User: How can a nanobody cover a hydrophobic patch while also satisfying the exposed backbone and charged side chains around it? The target is UPF0235 protein A3F75_12855 from Betaproteobacteria.

Target sequence: MLSWYQTGGDGVTIHVHAQPGARRTEVIGLHGDCVKLRLASPPVDGKANACLIEFLARRLGVKRSQVTITRGTGSRRKTVFVAVARLQPAVLLEQEDEQA

Starting nanobody: QVQLQESGGGLVQAGGSLRLSCAASGRTSGILVVGWFRQAPGKEREFVAAILLFNGITNYADSVKGRFTISRDNAKNTVYLQMNSLKPEDTAVYYCAALVREGRYQYSEYWGQGTQVTVSS

The predicted pose of the binder on its target:
């Protein structure tokens, strides 16, 4: 269940499967060793990647500059590094705004 | 804490069907995701299906798409795996697992003990 991310000293690595071309960006669950997302972006690599970074930064409560796609920039399967120690990525699996 | 109990495994002929159940008890309000995994002898445990509980969205391994359906019964704290068109390669011990929010920024996973599914040719 938790194999879709790994914690390191400087931050957290997250394995993502991203599907562009959706009407809105949302987490759609776990699939194997990935968290799956739909992206509200054209299926154009630069725009899809920017959409992913913005979404993760917002949901995880971090700055966009702290989110880096380290592998798979031209692939649906991406490796993302978030430069924040003690980050808990499982918050992505909660309903948005439940904490309000 | 959460306890998970699988049931519904057994012996079935190829082409047949089984329905597995994963009954959750304890502090079930924190369950975020329930998934099914399987392990055949000599193989690594592999993902089968999962359901994200707040929106009901399901995900499946390619090897089972179109044959297996994960679902839930809101009243019973139970998740099901309906397995149709079973093949001998579906033979495995099937486990359910849950990702559970224990508190703010605190998460745990829990596993059932497994149920055997055997598909004979």
């Amino acid at each position: 269940m938790l194999s879709w991310y790994q914690t390191g000293g400087d931050g957290v690595t997250i394995h993502v499967h991203a599907q562009p071309g959706a009407r809105r960006t949302e987490v759609i669950g776990l699939h194997g060793d990935c968290v799956k997302l739909r992206l509200a972006s054209p299926p154009v690599d630069g725009k899809a990647n920017a959409c992913l970074i913005e979404f993760l930064a917002r949901r995880l409560g971090v700055k966009r500059s702290q989110v880096t796609i380290t592998r798979g920039t031209g692939s649906r399967r991406k490796t993302v590094f978030v430069a924040v120690a003690r980050l808990q990525p499982a918050v992505l699996l909660e309903q948005e705004d439940e904490q309000a | 804490q959460v306890q998970l109990q699988e049931s519904g495994g057994g012996l079935v002929q190829a082409g047949g069907s089984l329905r597995l159940s994963c009954a959750a008890s304890g502090r079930t309000s924190g369950i975020l995701v329930v998934g099914w995994f399987r392990q055949a002898p000599g193989k690594e445990r592999e993902f089968v299906a999962a359901i994200l509980l707040f929106n009901g969205i399901t995900n499946y391994a390619d090897s089972v798409k179109g044959r297996f359906t994960i679902s839930r019964d809101n009243a019973k704290n139970t998740v099901y795996l309906q397995m149709n068109s079973l093949k001998p390669e579906d033979t495995a011990v099937y486990y359910c697992a849950a990702l559970v929010r224990e508190g703010r920024y605190q998460y745990s996973e829990y596993w059932g003990q497994g149920t055997q599914v055997t598909v004979s040719s």

Expert: It needs nonpolar packing bordered by polar partners. Binder V33 and L52 meet target L93, binder N59 hydrogen-bonds to a strand's backbone, and binder R101 pairs with target E94. All structures and outcomes here are computed, with no affinity measurements behind them. Numbering is sequential along each chain, not by an antibody scheme.

User: Taking this nanobody as the parent sequence, can you tell me whether F54→I/I57→N damages the interface?

Expert: Yes, predicted binding suffers, so the parent stays. In CDR2, I54 still meets target E94 and Q95, and N57 still meets target I28. However, binder L52 loses its contact with I28, and binder N59 its hydrogen bond to that residue's backbone, suggesting a looser fit along the strand.

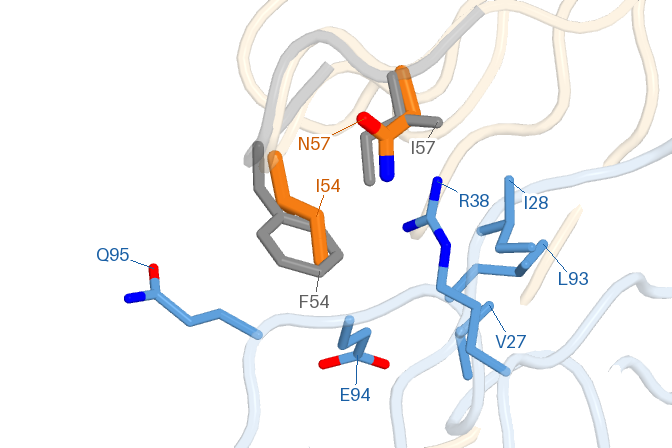
F54→I/I57→N near target I28, E94 and Q95, with old side chains gray, new ones orange and target residues blue. Here and below, any dashes link polar atoms that lie close in one sampled model; only those that persist from model to model count as bonds in the text.

User: Can A50→T/Y107→M be regarded as beneficial for engaging the target?

Expert: Yes, it is predicted to be beneficial, and it becomes the parent sequence. Where A50 only grazes target L30, T50 hydrogen-bonds to its backbone. In CDR3, M107 gives up tyrosine's hydrogen bond to target E94 and lies against target W4, Y5, P89 and A90, a largely nonpolar surface that plausibly suits methionine. Binder R101 also gains a hydrogen bond to target Q88. Neither replacement can be credited alone.

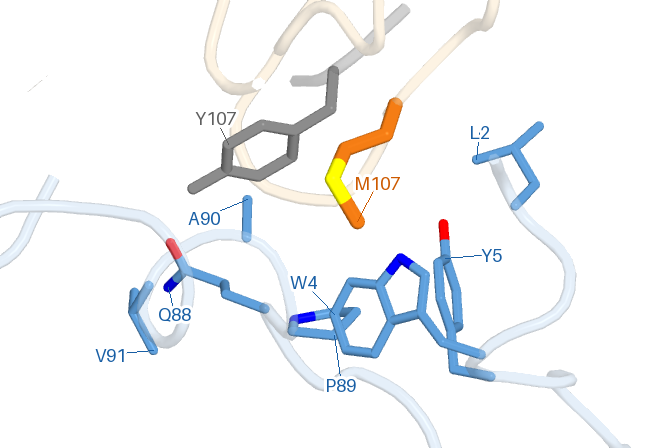
Y107→M beside target W4, Y5, P89 and A90.

User: Is this binder improved by L32→F/L99→S?

Expert: It appears not; predicted binding worsens greatly, with no reliable placement on the target. In the parent, L32 touches target A90, L93 and E94, while L99 covers target M1 and L2. Phenylalanine may crowd the first site, and serine may leave the second uncovered.

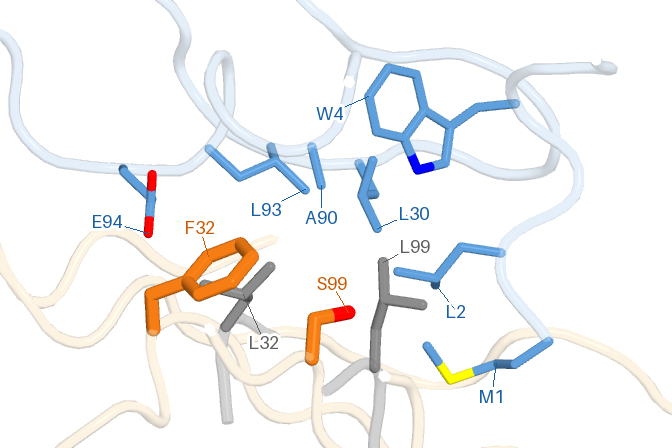
L32→F/L99→S with target M1, L2, L93 and E94.

User: Is V33→F/E109→H a gain-of-affinity change?

Expert: No, it sharply reduces predicted affinity, leaving the bound arrangement uncertain. The parent's V33 nestles among target M1, L30 and L93, where a ring may not fit. Its E109 hydrogen-bonds to the backbone of target M1 and L2, which histidine may not reproduce.

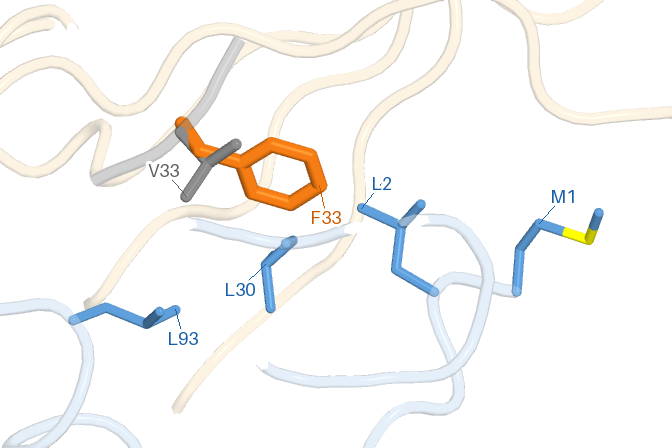
V33→F among target M1, L30 and L93.

User: Would you be able to tell me whether L32→V/Y105→R damages the interface?

Expert: Yes, binding is expected to suffer badly. The shorter V32 keeps target L93 and E94 but loses A90. Y105 lies along target R86, L87 and Q88, whereas R105 offers only a hydrogen bond from its backbone to Q88. Lost packing may outweigh gains elsewhere, such as binder W111 reaching target M1.

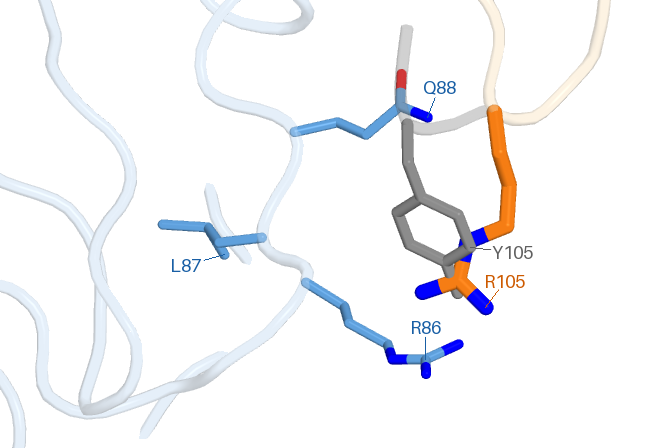
Y105→R beside target R86, L87 and Q88.

User: Can F54→N/M107→Q be considered beneficial?

Expert: No, it is predicted to be highly detrimental, and no dependable complex emerges. The parent's F54 rests on target L93, E94 and Q95, and its M107 on the patch around target W4. Polar amides probably cover those surfaces poorly.

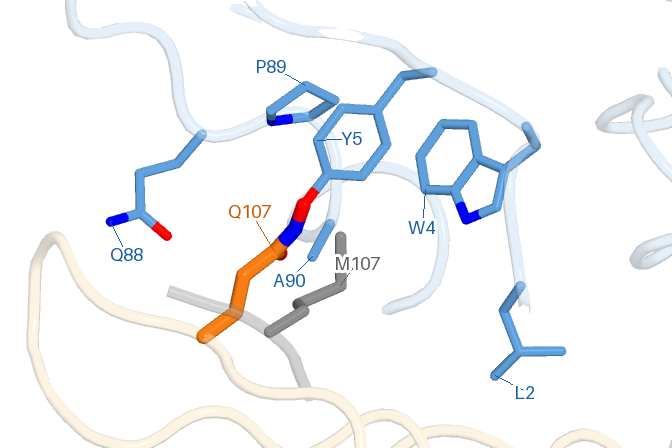
M107→Q near target W4, Y5, P89 and A90.

User: Is the binder improved by L52→F/F54→R?

Expert: It appears not; computed binding is far worse, and the new contacts cannot be trusted. The parent's L52 fits between target V27, G29 and L93. Phenylalanine could be too bulky there, while arginine removes the binder's neighbouring aromatic ring.

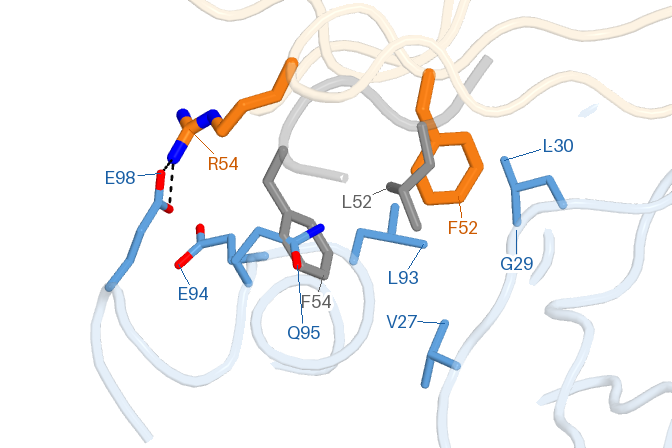
L52→F/F54→R with target V27, G29, L93 and E94.

User: Does Y105→G/M107→Y bring a gain in affinity?

Expert: No, predicted affinity is about unchanged, so the parent sequence stays. G105 loses tyrosine's packing and only brushes target Q88. Y107 leaves the patch around target W4 for target Q88, A90, V91 and E94, hydrogen-bonding to E94. The effects may cancel or both be small; either way, methionine is not indispensable.

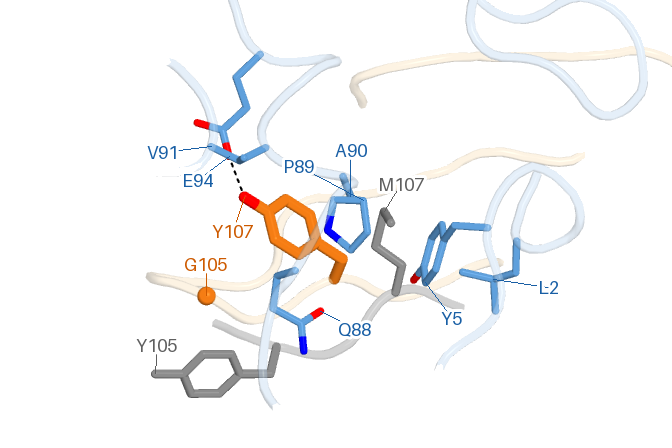
Y105→G/M107→Y near target Q88, A90, V91 and E94.

User: Can you tell me whether R101→V/R104→L damages the interface?

Expert: Yes, modelled binding suffers greatly. R101 forms a salt bridge with target E94, hydrogen-bonds to target Q88 and touches target A90, while R104 leans on Q88. Valine and leucine hardly reach these residues, so the site seems to reward arginine's length and polar tip at one or both positions.

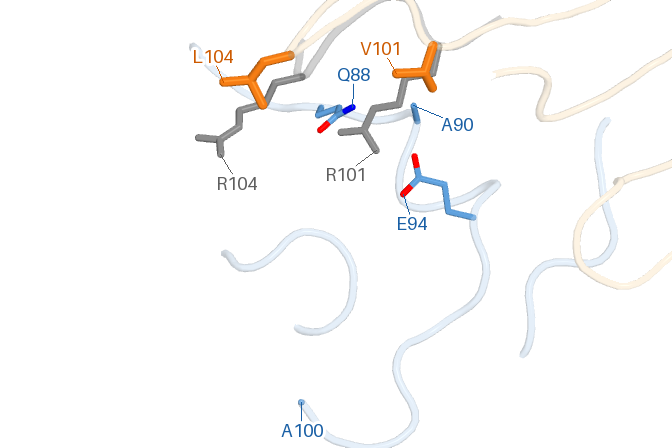
R101→V/R104→L with target Q88, A90 and E94.

User: Can L32→I/R101→W be regarded as helpful for engagement?

Expert: No, the prediction is strongly detrimental, with no credible docking arrangement. Tryptophan cannot replace the salt bridge to target E94, and isoleucine's earlier branch may fit poorly against target L93. This trial cannot separate the two.

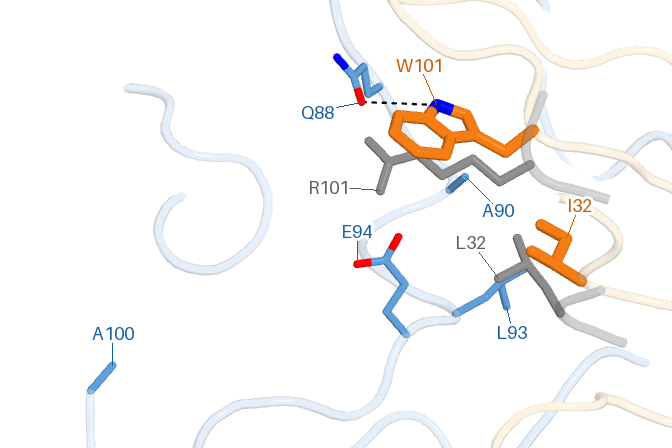
L32→I/R101→W near target Q88, A90, L93 and E94.

User: Is the binder improved by F54→W/I57→L?

Expert: It appears so; predicted binding improves, and this becomes the parent sequence. W54 keeps target E94 and Q95, though it loses phenylalanine's contact with target L93, and L57 keeps target I28. The unchanged binder N55 now hydrogen-bonds to the backbone of target V27, suggesting that the pair seats CDR2 better against the strand.

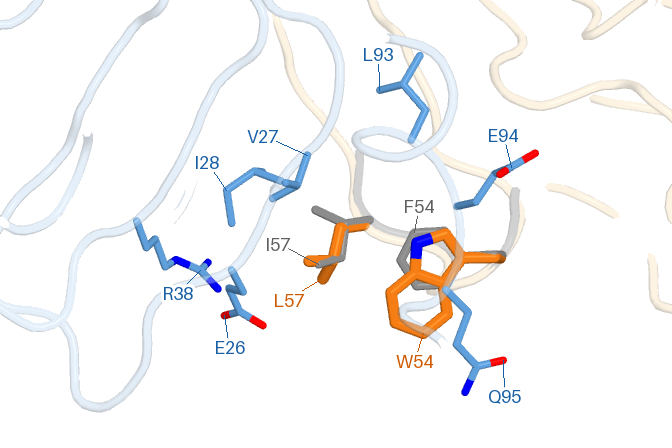
F54→W/I57→L with target V27, I28, E94 and Q95.

User: Is L32→H/L52→R a gain-of-affinity change?

Expert: No, expected affinity falls steeply, and the binder finds no convincing position. Both parent leucines touch target L93, with L52 also against target V27 and G29. Burying polar or charged groups there is probably costly.

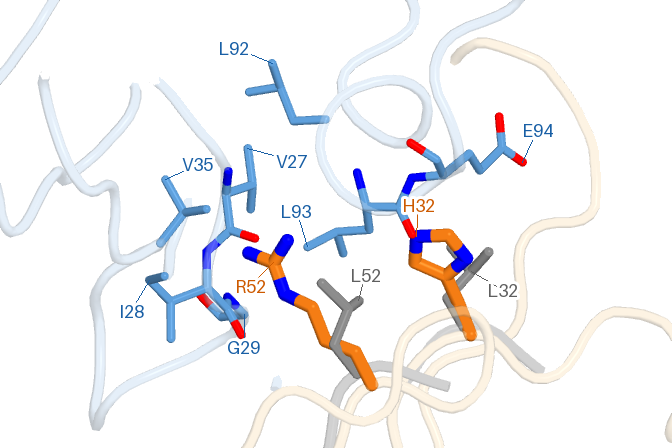
L32→H/L52→R, overlaid on the parent's pose, near target V27, G29 and L93.

User: Could you tell me whether N59→D/A97→S damages the interface?

Expert: Yes, predicted binding suffers. D59 gains a salt bridge with target K36 and a hydrogen bond to target H31, but loses asparagine's bond to the target I28 backbone and its contact with target L30. Binder position 97 only skims target M1 either way. Aspartate lacks asparagine's side-chain donor, which may matter more than the new charge pair.

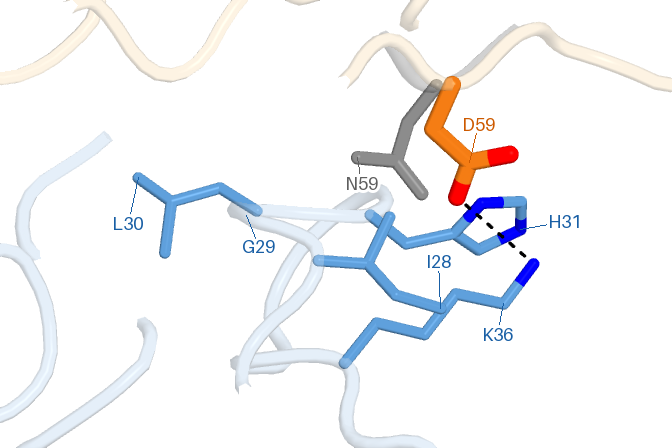
N59→D beside target I28, H31 and K36.

User: Can N55→S/L57→I be regarded as beneficial?

Expert: No, it is computed to be detrimental. I57 touches target I28 as leucine does, but S55 loses the hydrogen bond to the target V27 backbone and makes no lasting contact. Serine may be too short.

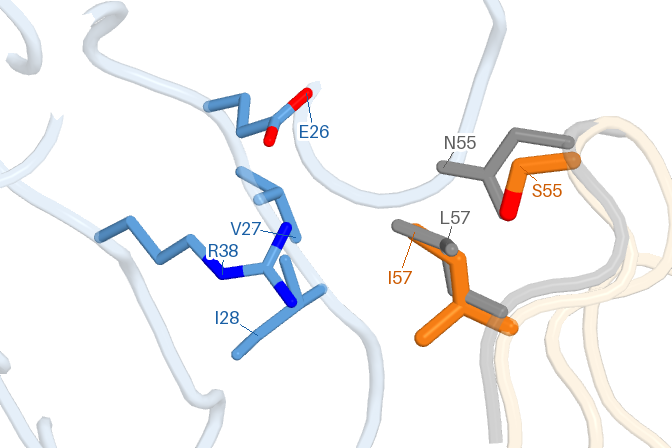
N55→S/L57→I near target V27 and I28.

User: Is the binder improved by W54→K/A97→W?

Expert: It appears not; predicted binding becomes much worse. K54 hydrogen-bonds to the target E94 backbone, but loses target Q95 and brings its positive charge near target R59. W97 reaches target L30, while binder V33 and L99 lose target M1. Repulsion and crowding could both contribute.

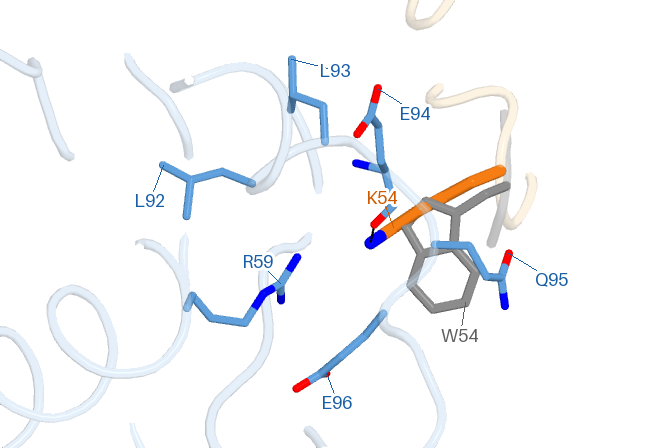
W54→K with target R59, L93, E94 and Q95.

User: Does W54→R/M107→Y bring a gain in affinity?

Expert: No, it greatly reduces predicted affinity. R54 hydrogen-bonds to the target L93 backbone but gives up packing against target E94. Y107 trades the patch around target W4 for a bond to E94, and binder N55 and R101 lose their bonds to target V27 and Q88. Since Y107 is tolerated alongside G105, R54 is the likelier cause, though it is not isolated.

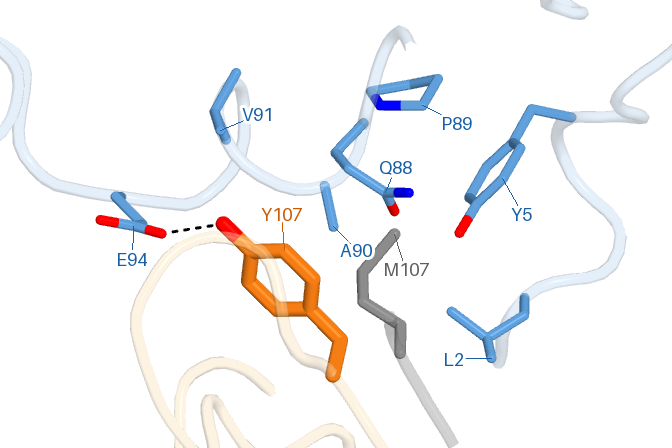
M107→Y near target Y5, A90 and E94.

User: Which design comes out best, and what does this target want?

Expert: The best carries A50→T/F54→W/I57→L/Y107→M and is predicted to bind far better than the start, with a confidently modelled interface.

Final nanobody: QVQLQESGGGLVQAGGSLRLSCAASGRTSGILVVGWFRQAPGKEREFVATILLWNGLTNYADSVKGRFTISRDNAKNTVYLQMNSLKPEDTAVYYCAALVREGRYQMSEYWGQGTQVTVSS

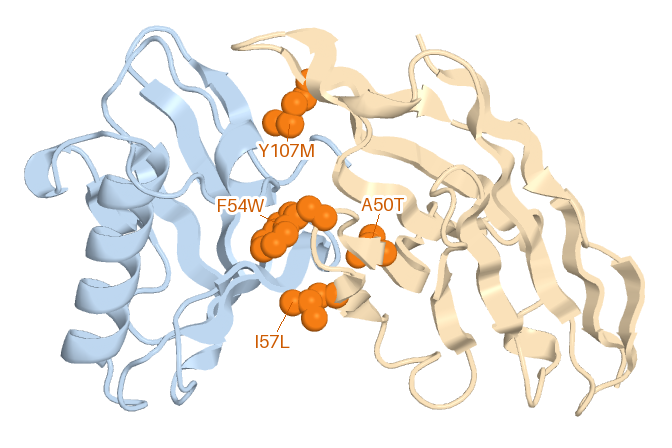
The whole final complex, with the target pale blue, the binder pale orange and side chains that differ from the start as orange spheres.

The predictions favor moderately sized aliphatic residues at binder L32, V33, L52 and L99, covering target M1, L2, V27, L30 and L93. Along the strand, they favor neutral hydrogen-bonding side chains: binder T50, N55 and N59 meet the backbone of target L30, V27 and I28, with binder L57 packed alongside.

At the rim, they favor a large aromatic at binder 54 and arginine at binder 101, facing target E94. Binder E109 holds the target's N-terminal backbone, while binder 105 and 107 allow some latitude, with tyrosine and methionine faring about as well as glycine and tyrosine.

They disfavor bulky rings or polar groups in the aliphatic core, positive charge at binder 54, and trading a backbone hydrogen bond for a salt bridge at binder 59. Because every trial pairs replacements, these single-position preferences remain inferences.